# Mutating an antibody Fv against a DUF7660 protein

The target is a DUF7660 domain-containing protein from Bacillaceae.

Target sequence: MEIESIKSKEELISFIDNLMDDLVTNQTEWENLTLGDYLEAIKGWVEDTNSLPSNPNWTTIAKILMAGKFYE

Starting heavy chain (HC) and light chain (LC) variable domains, each numbered sequentially: VH: EVQLVESGGGVVQPGRSLRLSCAASEFTYNSGAMHWVRQAPGKGLEWVALIKGAEGRQYYADSVKGRFTISRDNSKNTLYLQMNSLRAEDTAVYYCARRGYTNGVRLGGLGVWGQGTTVTVSS VL: EIVMTQSPAFMSATPGDKVNISCKASQDVLNFLNWYQQKPGEAAIFIIQEASSLLPGISPRFSGSGYGTDFTLTINNIESEDAAYYFCLQILNPSKTFGGGTKVEIK

Predicted complex (target, then binder):
Amino acid sequence: MEIESIKSKEELISFIDNLMDDLVTNQTEWENLTLGDYLEAIKGWVEDTNSLPSNPNWTTIAKILMAGKFYE
Amino acid sequence: EVQLVESGGGVVQPGRSLRLSCAASEFTYNSGAMHWVRQAPGKGLEWVALIKGAEGRQYYADSVKGRFTISRDNSKNTLYLQMNSLRAEDTAVYYCARRGYTNGVRLGGLGVWGQGTTVTVSS
Amino acid sequence: EIVMTQSPAFMSATPGDKVNISCKASQDVLNFLNWYQQKPGEAAIFIIQEASSLLPGISPRFSGSGYGTDFTLTINNIESEDAAYYFCLQILNPSKTFGGGTKVEIK
Repeated sequence: MEIESIKSKEELISFIDNLMDDLVTNQTEWENLTLGDYLEAIKGWVEDTNSLPSNPNWTTIAKILMAGKFYE
Repeated sequence: EVQLVESGGGVVQPGRSLRLSCAASEFTYNSGAMHWVRQAPGKGLEWVALIKGAEGRQYYADSVKGRFTISRDNSKNTLYLQMNSLRAEDTAVYYCARRGYTNGVRLGGLGVWGQGTTVTVSS
Repeated sequence: EIVMTQSPAFMSATPGDKVNISCKASQDVLNFLNWYQQKPGEAAIFIIQEASSLLPGISPRFSGSGYGTDFTLTINNIESEDAAYYFCLQILNPSKTFGGGTKVEIK
């Protein structure tokens, strides 16, 4: 499911389930594997990105959670 | 404003070692990744390595795994690249890069670069 | 590693032209694709973040588009100062990878 298509609570729950499964099955693709690194990555991405709307929505939450996986 | 200055380049024979340094003007290593990027003469850019996190977790390009080691010394605001078993194809200008600010503009990862230091590996 | 393939490798343009540079990823990188400009003898300059976000201070003649595996950098009304190498960079994987670059010359 594309991140941009997440428009509801139910779709966000499904996204989080998929992200949890990805952490178990696809760890080599994760840049951040500790809670500390994950939260630091989220902070850094939120500081740097220009792609977040002024009024957060369901898609916004999914993007933040994904950034914790891959951002520096 | 973040400024990065690389040093330690030079001419070395194949099979030898060299250590590069990158001095940073600001001490903020624990909130982002530091990177090495290289560019061979007349060629494109190649990402080499990064180090991140409080534990100093490291990632490498396949072309340098097992030969290069990225490290940092937070007390000296300095990033290092230890290059062992050098080959002719490692000849390049080496840049360090990170996130930062320039002229009030926030730049994300690989947004702020140094001037580079040149490594030449030849017989 | 994710392979980034740029095309064309070289192009010549006339001032005023619209130029498109393609970057294709071997795997889905979502929108986590950056663009850089490098003039001869200089370090690269970050021009577009996350596929389409033009950085402040960069000419609005530059734009970026794409999602997933296919990305385009567009230069509208190209000028002589735009002669440079252009590189894409994917940042989704721990192992970051640049495209091979596109050299743009202005006649």

Every structure and every effect on binding described here comes from a computer model, and none has been measured.

## HC R57L + LC K96N

In the starting design, HC R57 in CDR-H2 grazes target E31 and L33, while LC K96 in CDR-L3 forms a salt bridge with E31. Per the model, HC R57L + LC K96N probably lowers affinity sharply.

The variant cannot be placed reliably on the target, so its contacts are unknown. Removing positive charge around acidic E31 is a plausible cause, though neither mutation can be blamed alone. The starting sequence remains the working design.

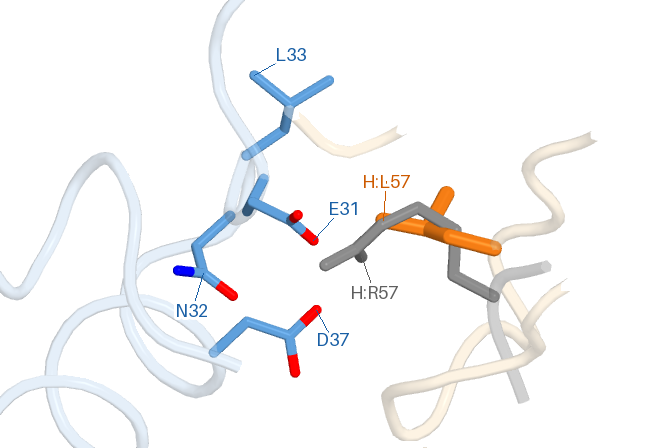
HC R57L beside target E31, N32, L33 and D37, with the old side chain gray, the new one orange and target residues blue. Only one of the repeated predictions is pictured each time, with dashes for its possible hydrogen bonds; the discussion ignores those that don't recur across predictions.

## HC S31R + HC R57V

HC S31 in CDR-H1 lies at the fringe of target E40 and E72, and HC R57 lightly touches E31 and L33. When you put HC S31R + HC R57V into the binder, predicted affinity falls steeply.

No dependable complex emerges. An arginine near two glutamates looks attractive, but it may not fit, or losing R57 may outweigh any gain. The pair is dropped.

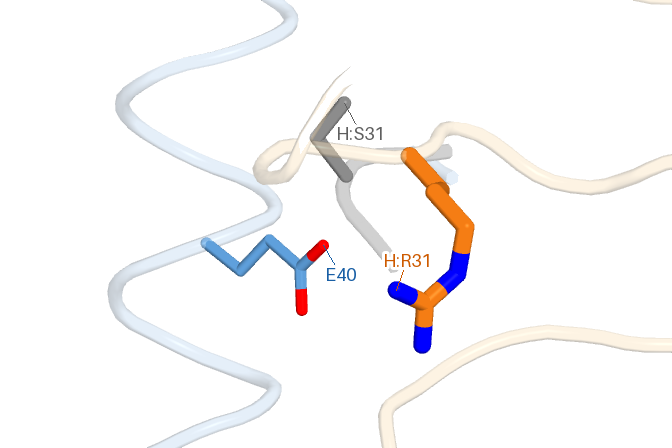
HC S31R near target E40, with the variant overlaid on the working design's pose.

## HC G108Y

HC G108 in CDR-H3 makes only glancing contact with target D48, Y71 and E72. With HC G108Y, the modelled binder holds the target far less firmly.

Its position on the target becomes uncertain. Glycine takes little room and permits backbone angles that other residues resist, so tyrosine may crowd the site or reshape the loop. G108 stays.

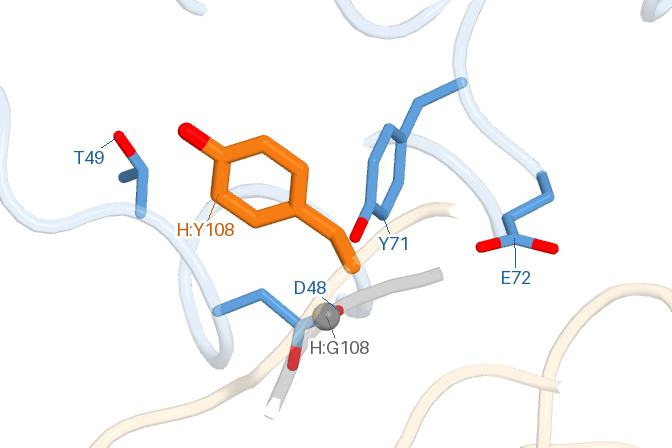
HC G108Y among target D48, T49, Y71 and E72, overlaid on the working design's pose.

## LC P94E

LC P94 in CDR-L3 rests against the target loop around E29, W30 and E31. The model suggests that LC P94E greatly lowers affinity.

It finds no convincing arrangement for the complex. Glutamate would put a negative charge beside two others while giving up proline's rigid ring, and either could be costly. The mutation is discarded.

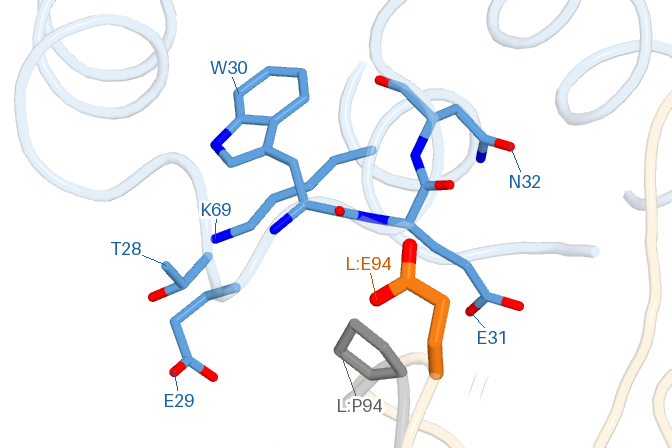
LC P94E near target E29, W30 and E31, overlaid on the working design's pose.

## HC L110P

HC L110 in CDR-H3 just brushes target E72. When you introduce HC L110P, computed affinity drops a long way.

The binding mode is left unresolved, and such a faint original contact does not explain the loss. Proline restricts the backbone and lacks an amide hydrogen, so it may disturb neighboring HC G109, whose backbone hydrogen bonds to target Y71 and E72. L110 is retained.

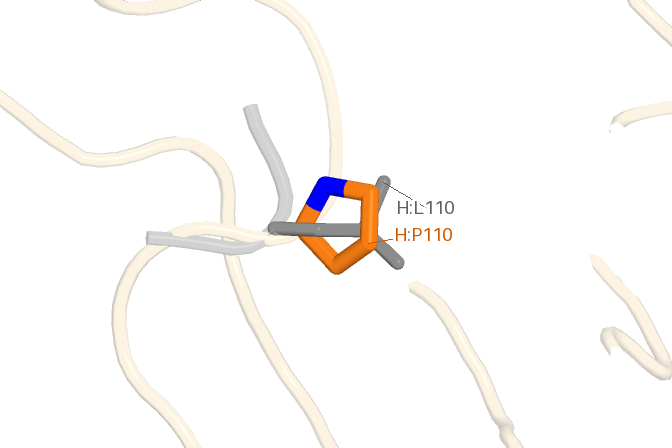
HC L110P overlaid on the working design's pose, with no target residue near enough to draw.

## HC G108N

This variant puts asparagine in place of the CDR-H3 glycine that skims target D48, Y71 and E72. With HC G108N, the binder is predicted to grip the target much more weakly.

Again the model cannot settle on a complex. Since a modest polar side chain fares badly, as a large aromatic one does, the position probably needs glycine's small size or backbone freedom. The working design is unchanged.

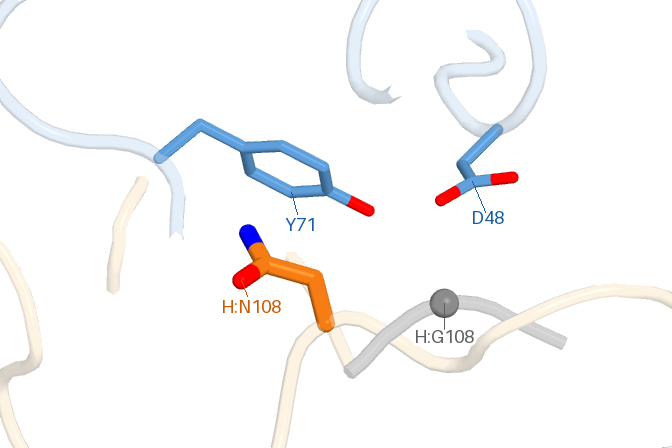
HC G108N next to target D48 and Y71.

## LC S53K

LC S53 in CDR-L2 sits at the edge of the interface, in slight contact with target N50. Per the model, LC S53K probably cuts affinity severely.

There is no trustworthy structure to show why. Lysine might seem suited to nearby target D48, but its length or charge may fit poorly at this spot. Serine is kept.

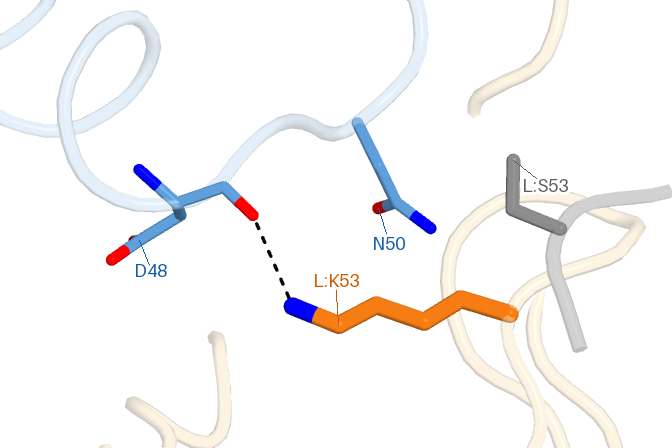
LC S53K near target D48 and N50.

## HC A33N

HC A33 in CDR-H1 presses against E72, the last residue of the target sequence. When you put HC A33N into the binder, predicted affinity falls heavily.

The variant has no well-defined placement. Alanine's methyl group likely leaves room for E72 to hydrogen bond with HC H35, and a larger side chain could upset that fit. A33 remains.

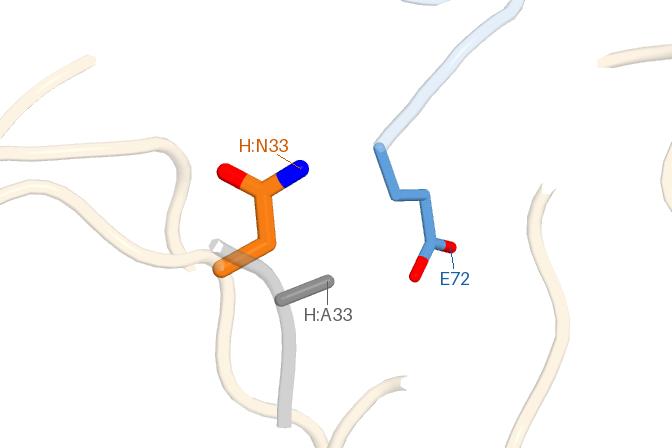
HC A33N beside target E72.

## HC S31Y

HC S31, in marginal contact with target E40 and E72, is now mutated on its own. With HC S31Y, the binder's modelled hold on the target is far weaker.

The model gives no reliable geometry, so the cause is uncertain. Both arginine and tyrosine here appear in much poorer variants, which hints at limited space, although only tyrosine is tested alone. The starting sequence is still the working design.

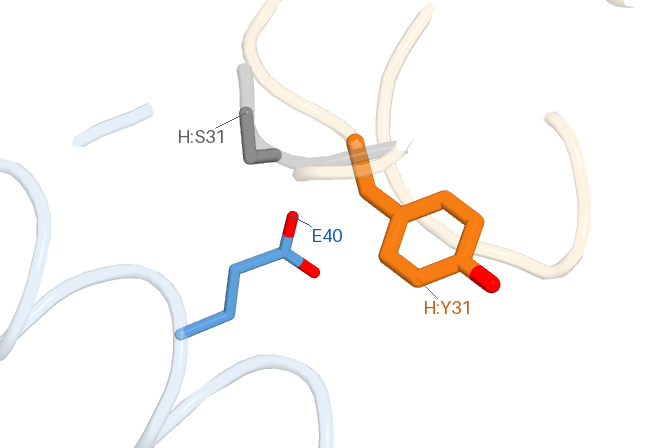
HC S31Y near target E40, overlaid on the working design's pose.

## LC P94G

Here glycine replaces the CDR-L3 proline that lies against target E29, W30 and E31. According to the model, LC P94G probably lowers affinity by a wide margin.

The complex is again poorly defined. Glycine adds no charge, so repulsion cannot account for both results at this position. Proline's ring probably supplies a contact surface and loop shape that neither replacement preserves, and it stays.

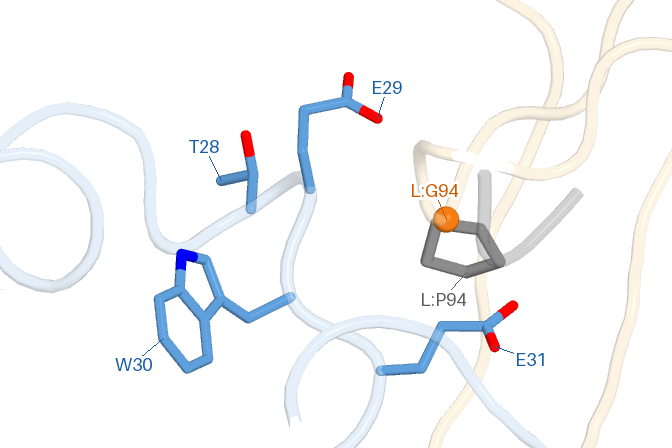
LC P94G alongside target T28, E29, W30 and E31.

## LC L92M

LC L92 in CDR-L3 only just reaches target F70. When you put LC L92M into the binder, predicted affinity rises.

M92 now packs against F70. Methionine is longer and more flexible than leucine, which likely helps it settle onto the aromatic ring. Elsewhere, LC Y67 gains a hydrogen bond to target E4, and HC R99 loses its salt bridge with E47 while gaining a hydrogen bond to the E72 backbone. This variant becomes the working design.

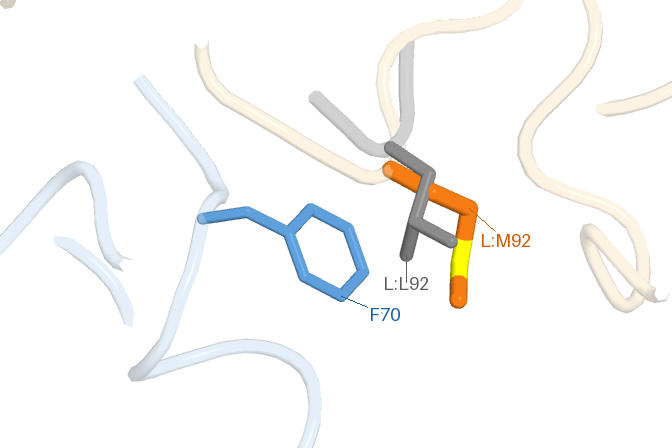
LC L92M next to target F70.

## LC N31D + LC N93S

LC N31 in CDR-L1 lightly contacts target S51, and LC N93 in CDR-L3 hydrogen bonds to target E29. With LC N31D + LC N93S, the binder is predicted to hold the target more firmly.

D31 forms a salt bridge with target K63, while the shorter S93 preserves the bond to E29. Pairing with a basic residue on this largely acidic surface is an appealing explanation, but the mutations arrive together and HC contacts shift too, so neither earns sole credit. Both join M92 in the working design.

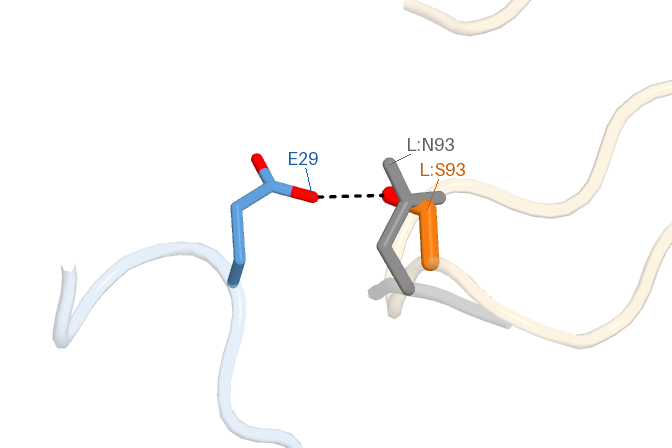
LC N93S beside target E29.

## LC Q49L

LC Q49, a framework residue just before CDR-L2, hydrogen bonds to the backbone of target D48. Per the model, LC Q49L probably boosts affinity.

Leucine gives up that bond and lies against D48 instead. Across the interface, HC R99 gains a salt bridge with target E40, and HC R106 gains contact with G44 and a hydrogen bond to the E72 backbone, while some other HC contacts lapse. A snug nonpolar fit may be worth more than the old bond, or the benefit may come from the repositioned arginines. L49 is carried forward.

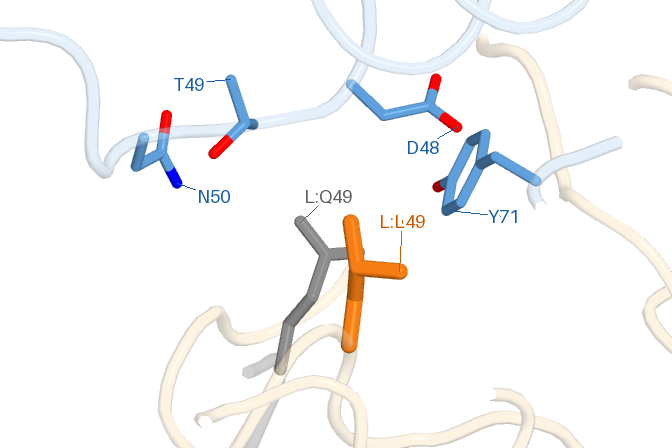
LC Q49L among target D48, T49, N50 and Y71.

## HC A33L + HC G109S

In the working design, HC A33 sits against target E72, which HC G109 in CDR-H3 now touches only faintly. When you add HC A33L + HC G109S, computed affinity falls.

L33 still contacts E72, and S109 hydrogen bonds to Y71 and E72. However, HC K52 loses its salt bridge with target E31, and HC R99 loses its own with E40. Added bulk around E72 may shift these charge pairs out of register, so new hydrogen bonds need not mean a net gain. The two effects cannot be separated, and neither mutation is kept.

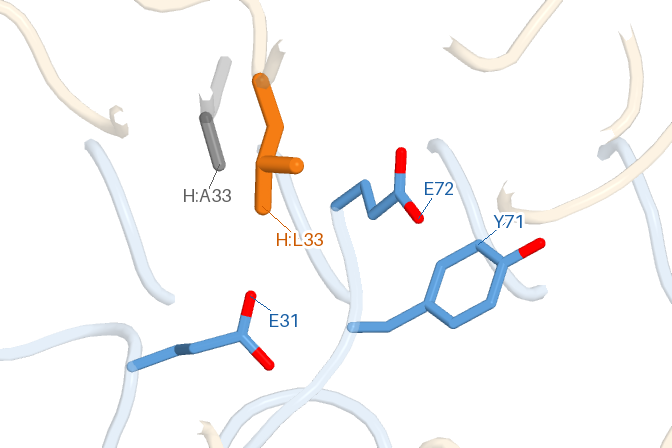
HC A33L near target E31, Y71 and E72.

## LC F32L + LC S53L

LC F32 in CDR-L1 nestles among target W45, K63, F70 and Y71, and LC S53 now hydrogen bonds to N50. With LC F32L + LC S53L, the binder is expected to hold the target far less firmly.

L32 retains only the F70 contact, and L53 leans on N50 without a hydrogen bond. The salt bridge from LC D31 to K63 disappears, as do the contacts of LC L30 with I3 and LC L49 with D48. Leucine probably cannot fill the aromatic pocket as phenylalanine does, though losing the small polar serine may also matter. The working design keeps F32 and S53.

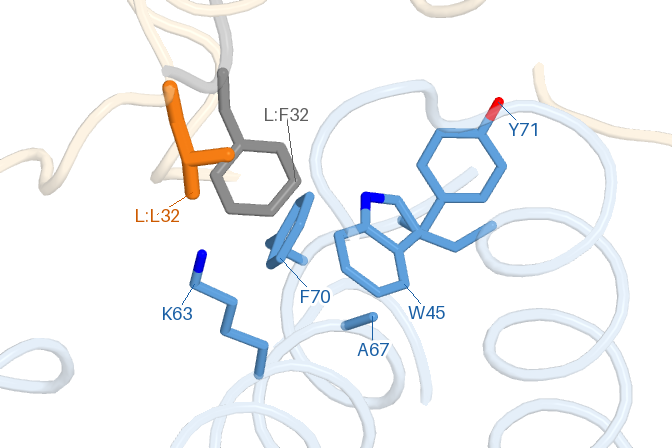
LC F32L among target W45, K63, A67, F70 and Y71.

## LC M92E

LC M92 lies against the ring of target F70. Per the model, LC M92E probably lowers affinity drastically.

E92 merely skims F70 and K69, forming no salt bridge with the lysine. HC R99 also loses its salt bridge with E40, and HC R106 its pairing with D48. With methionine ahead of both leucine and glutamate, this position appears to need nonpolar character as well as reach. M92 stays.

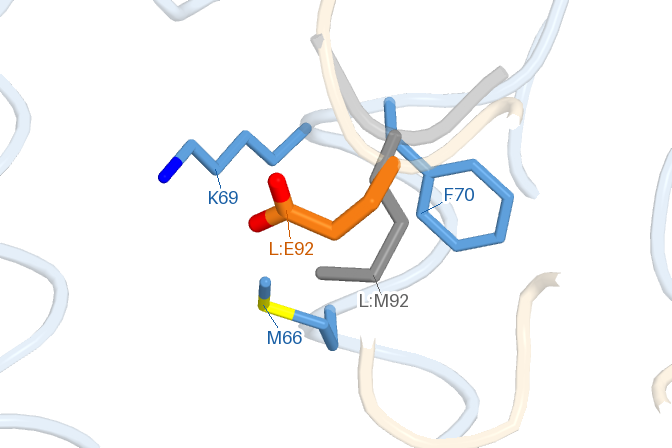
LC M92E near target M66, K69 and F70.

## The final design

The best design carries LC N31D + LC Q49L + LC L92M + LC N93S, with the HC unchanged. It is predicted to bind far better than the starting design, and its interface is modelled with confidence.

Final sequences: VH: EVQLVESGGGVVQPGRSLRLSCAASEFTYNSGAMHWVRQAPGKGLEWVALIKGAEGRQYYADSVKGRFTISRDNSKNTLYLQMNSLRAEDTAVYYCARRGYTNGVRLGGLGVWGQGTTVTVSS VL: EIVMTQSPAFMSATPGDKVNISCKASQDVLDFLNWYQQKPGEAAIFIILEASSLLPGISPRFSGSGYGTDFTLTINNIESEDAAYYFCLQIMSPSKTFGGGTKVEIK

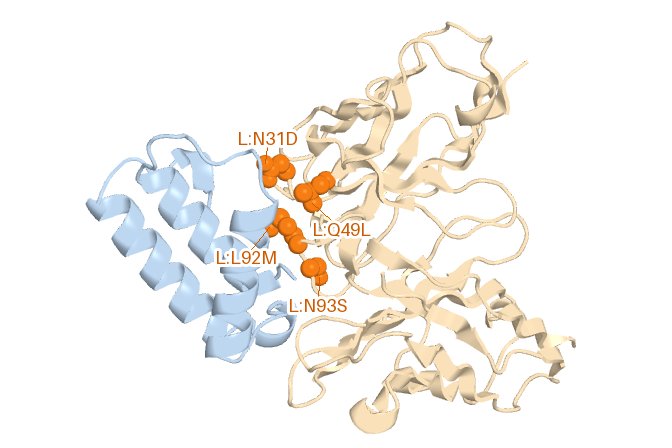
The whole final complex, with the target pale blue, the binder pale orange and side chains that differ from the start shown as orange spheres.

## What this target wants from a binder

The predictions favor positive charges facing the target's acidic residues: HC K52 and LC K96 at E31, HC R57 at D37, HC R99 at E40, and HC R106 at D48. Target K63 takes the opposite charge, supplied by LC D31 and LC E50.

The patch formed by target W45, F70 and Y71 suits aromatic and nonpolar partners, with LC F32 in the middle, flexible LC M92 on F70 and LC I91 on Y71. Leucine at LC 49 is preferred to glutamine against D48. Rigid LC P94 fits the loop around E31, while serines at LC 53 and LC 93 hydrogen bond to N50 and E29.

Around target E72, where HC H35 provides a hydrogen bond, the predictions favor small residues at HC 31, 33 and 108, and probably 109. They argue against added bulk there, proline at HC 110, lysine at LC 53, glutamate at LC 92 and replacing LC P94. Removing the basic residues near E31 or shrinking LC F32 also looks risky, although that evidence comes only from paired mutations.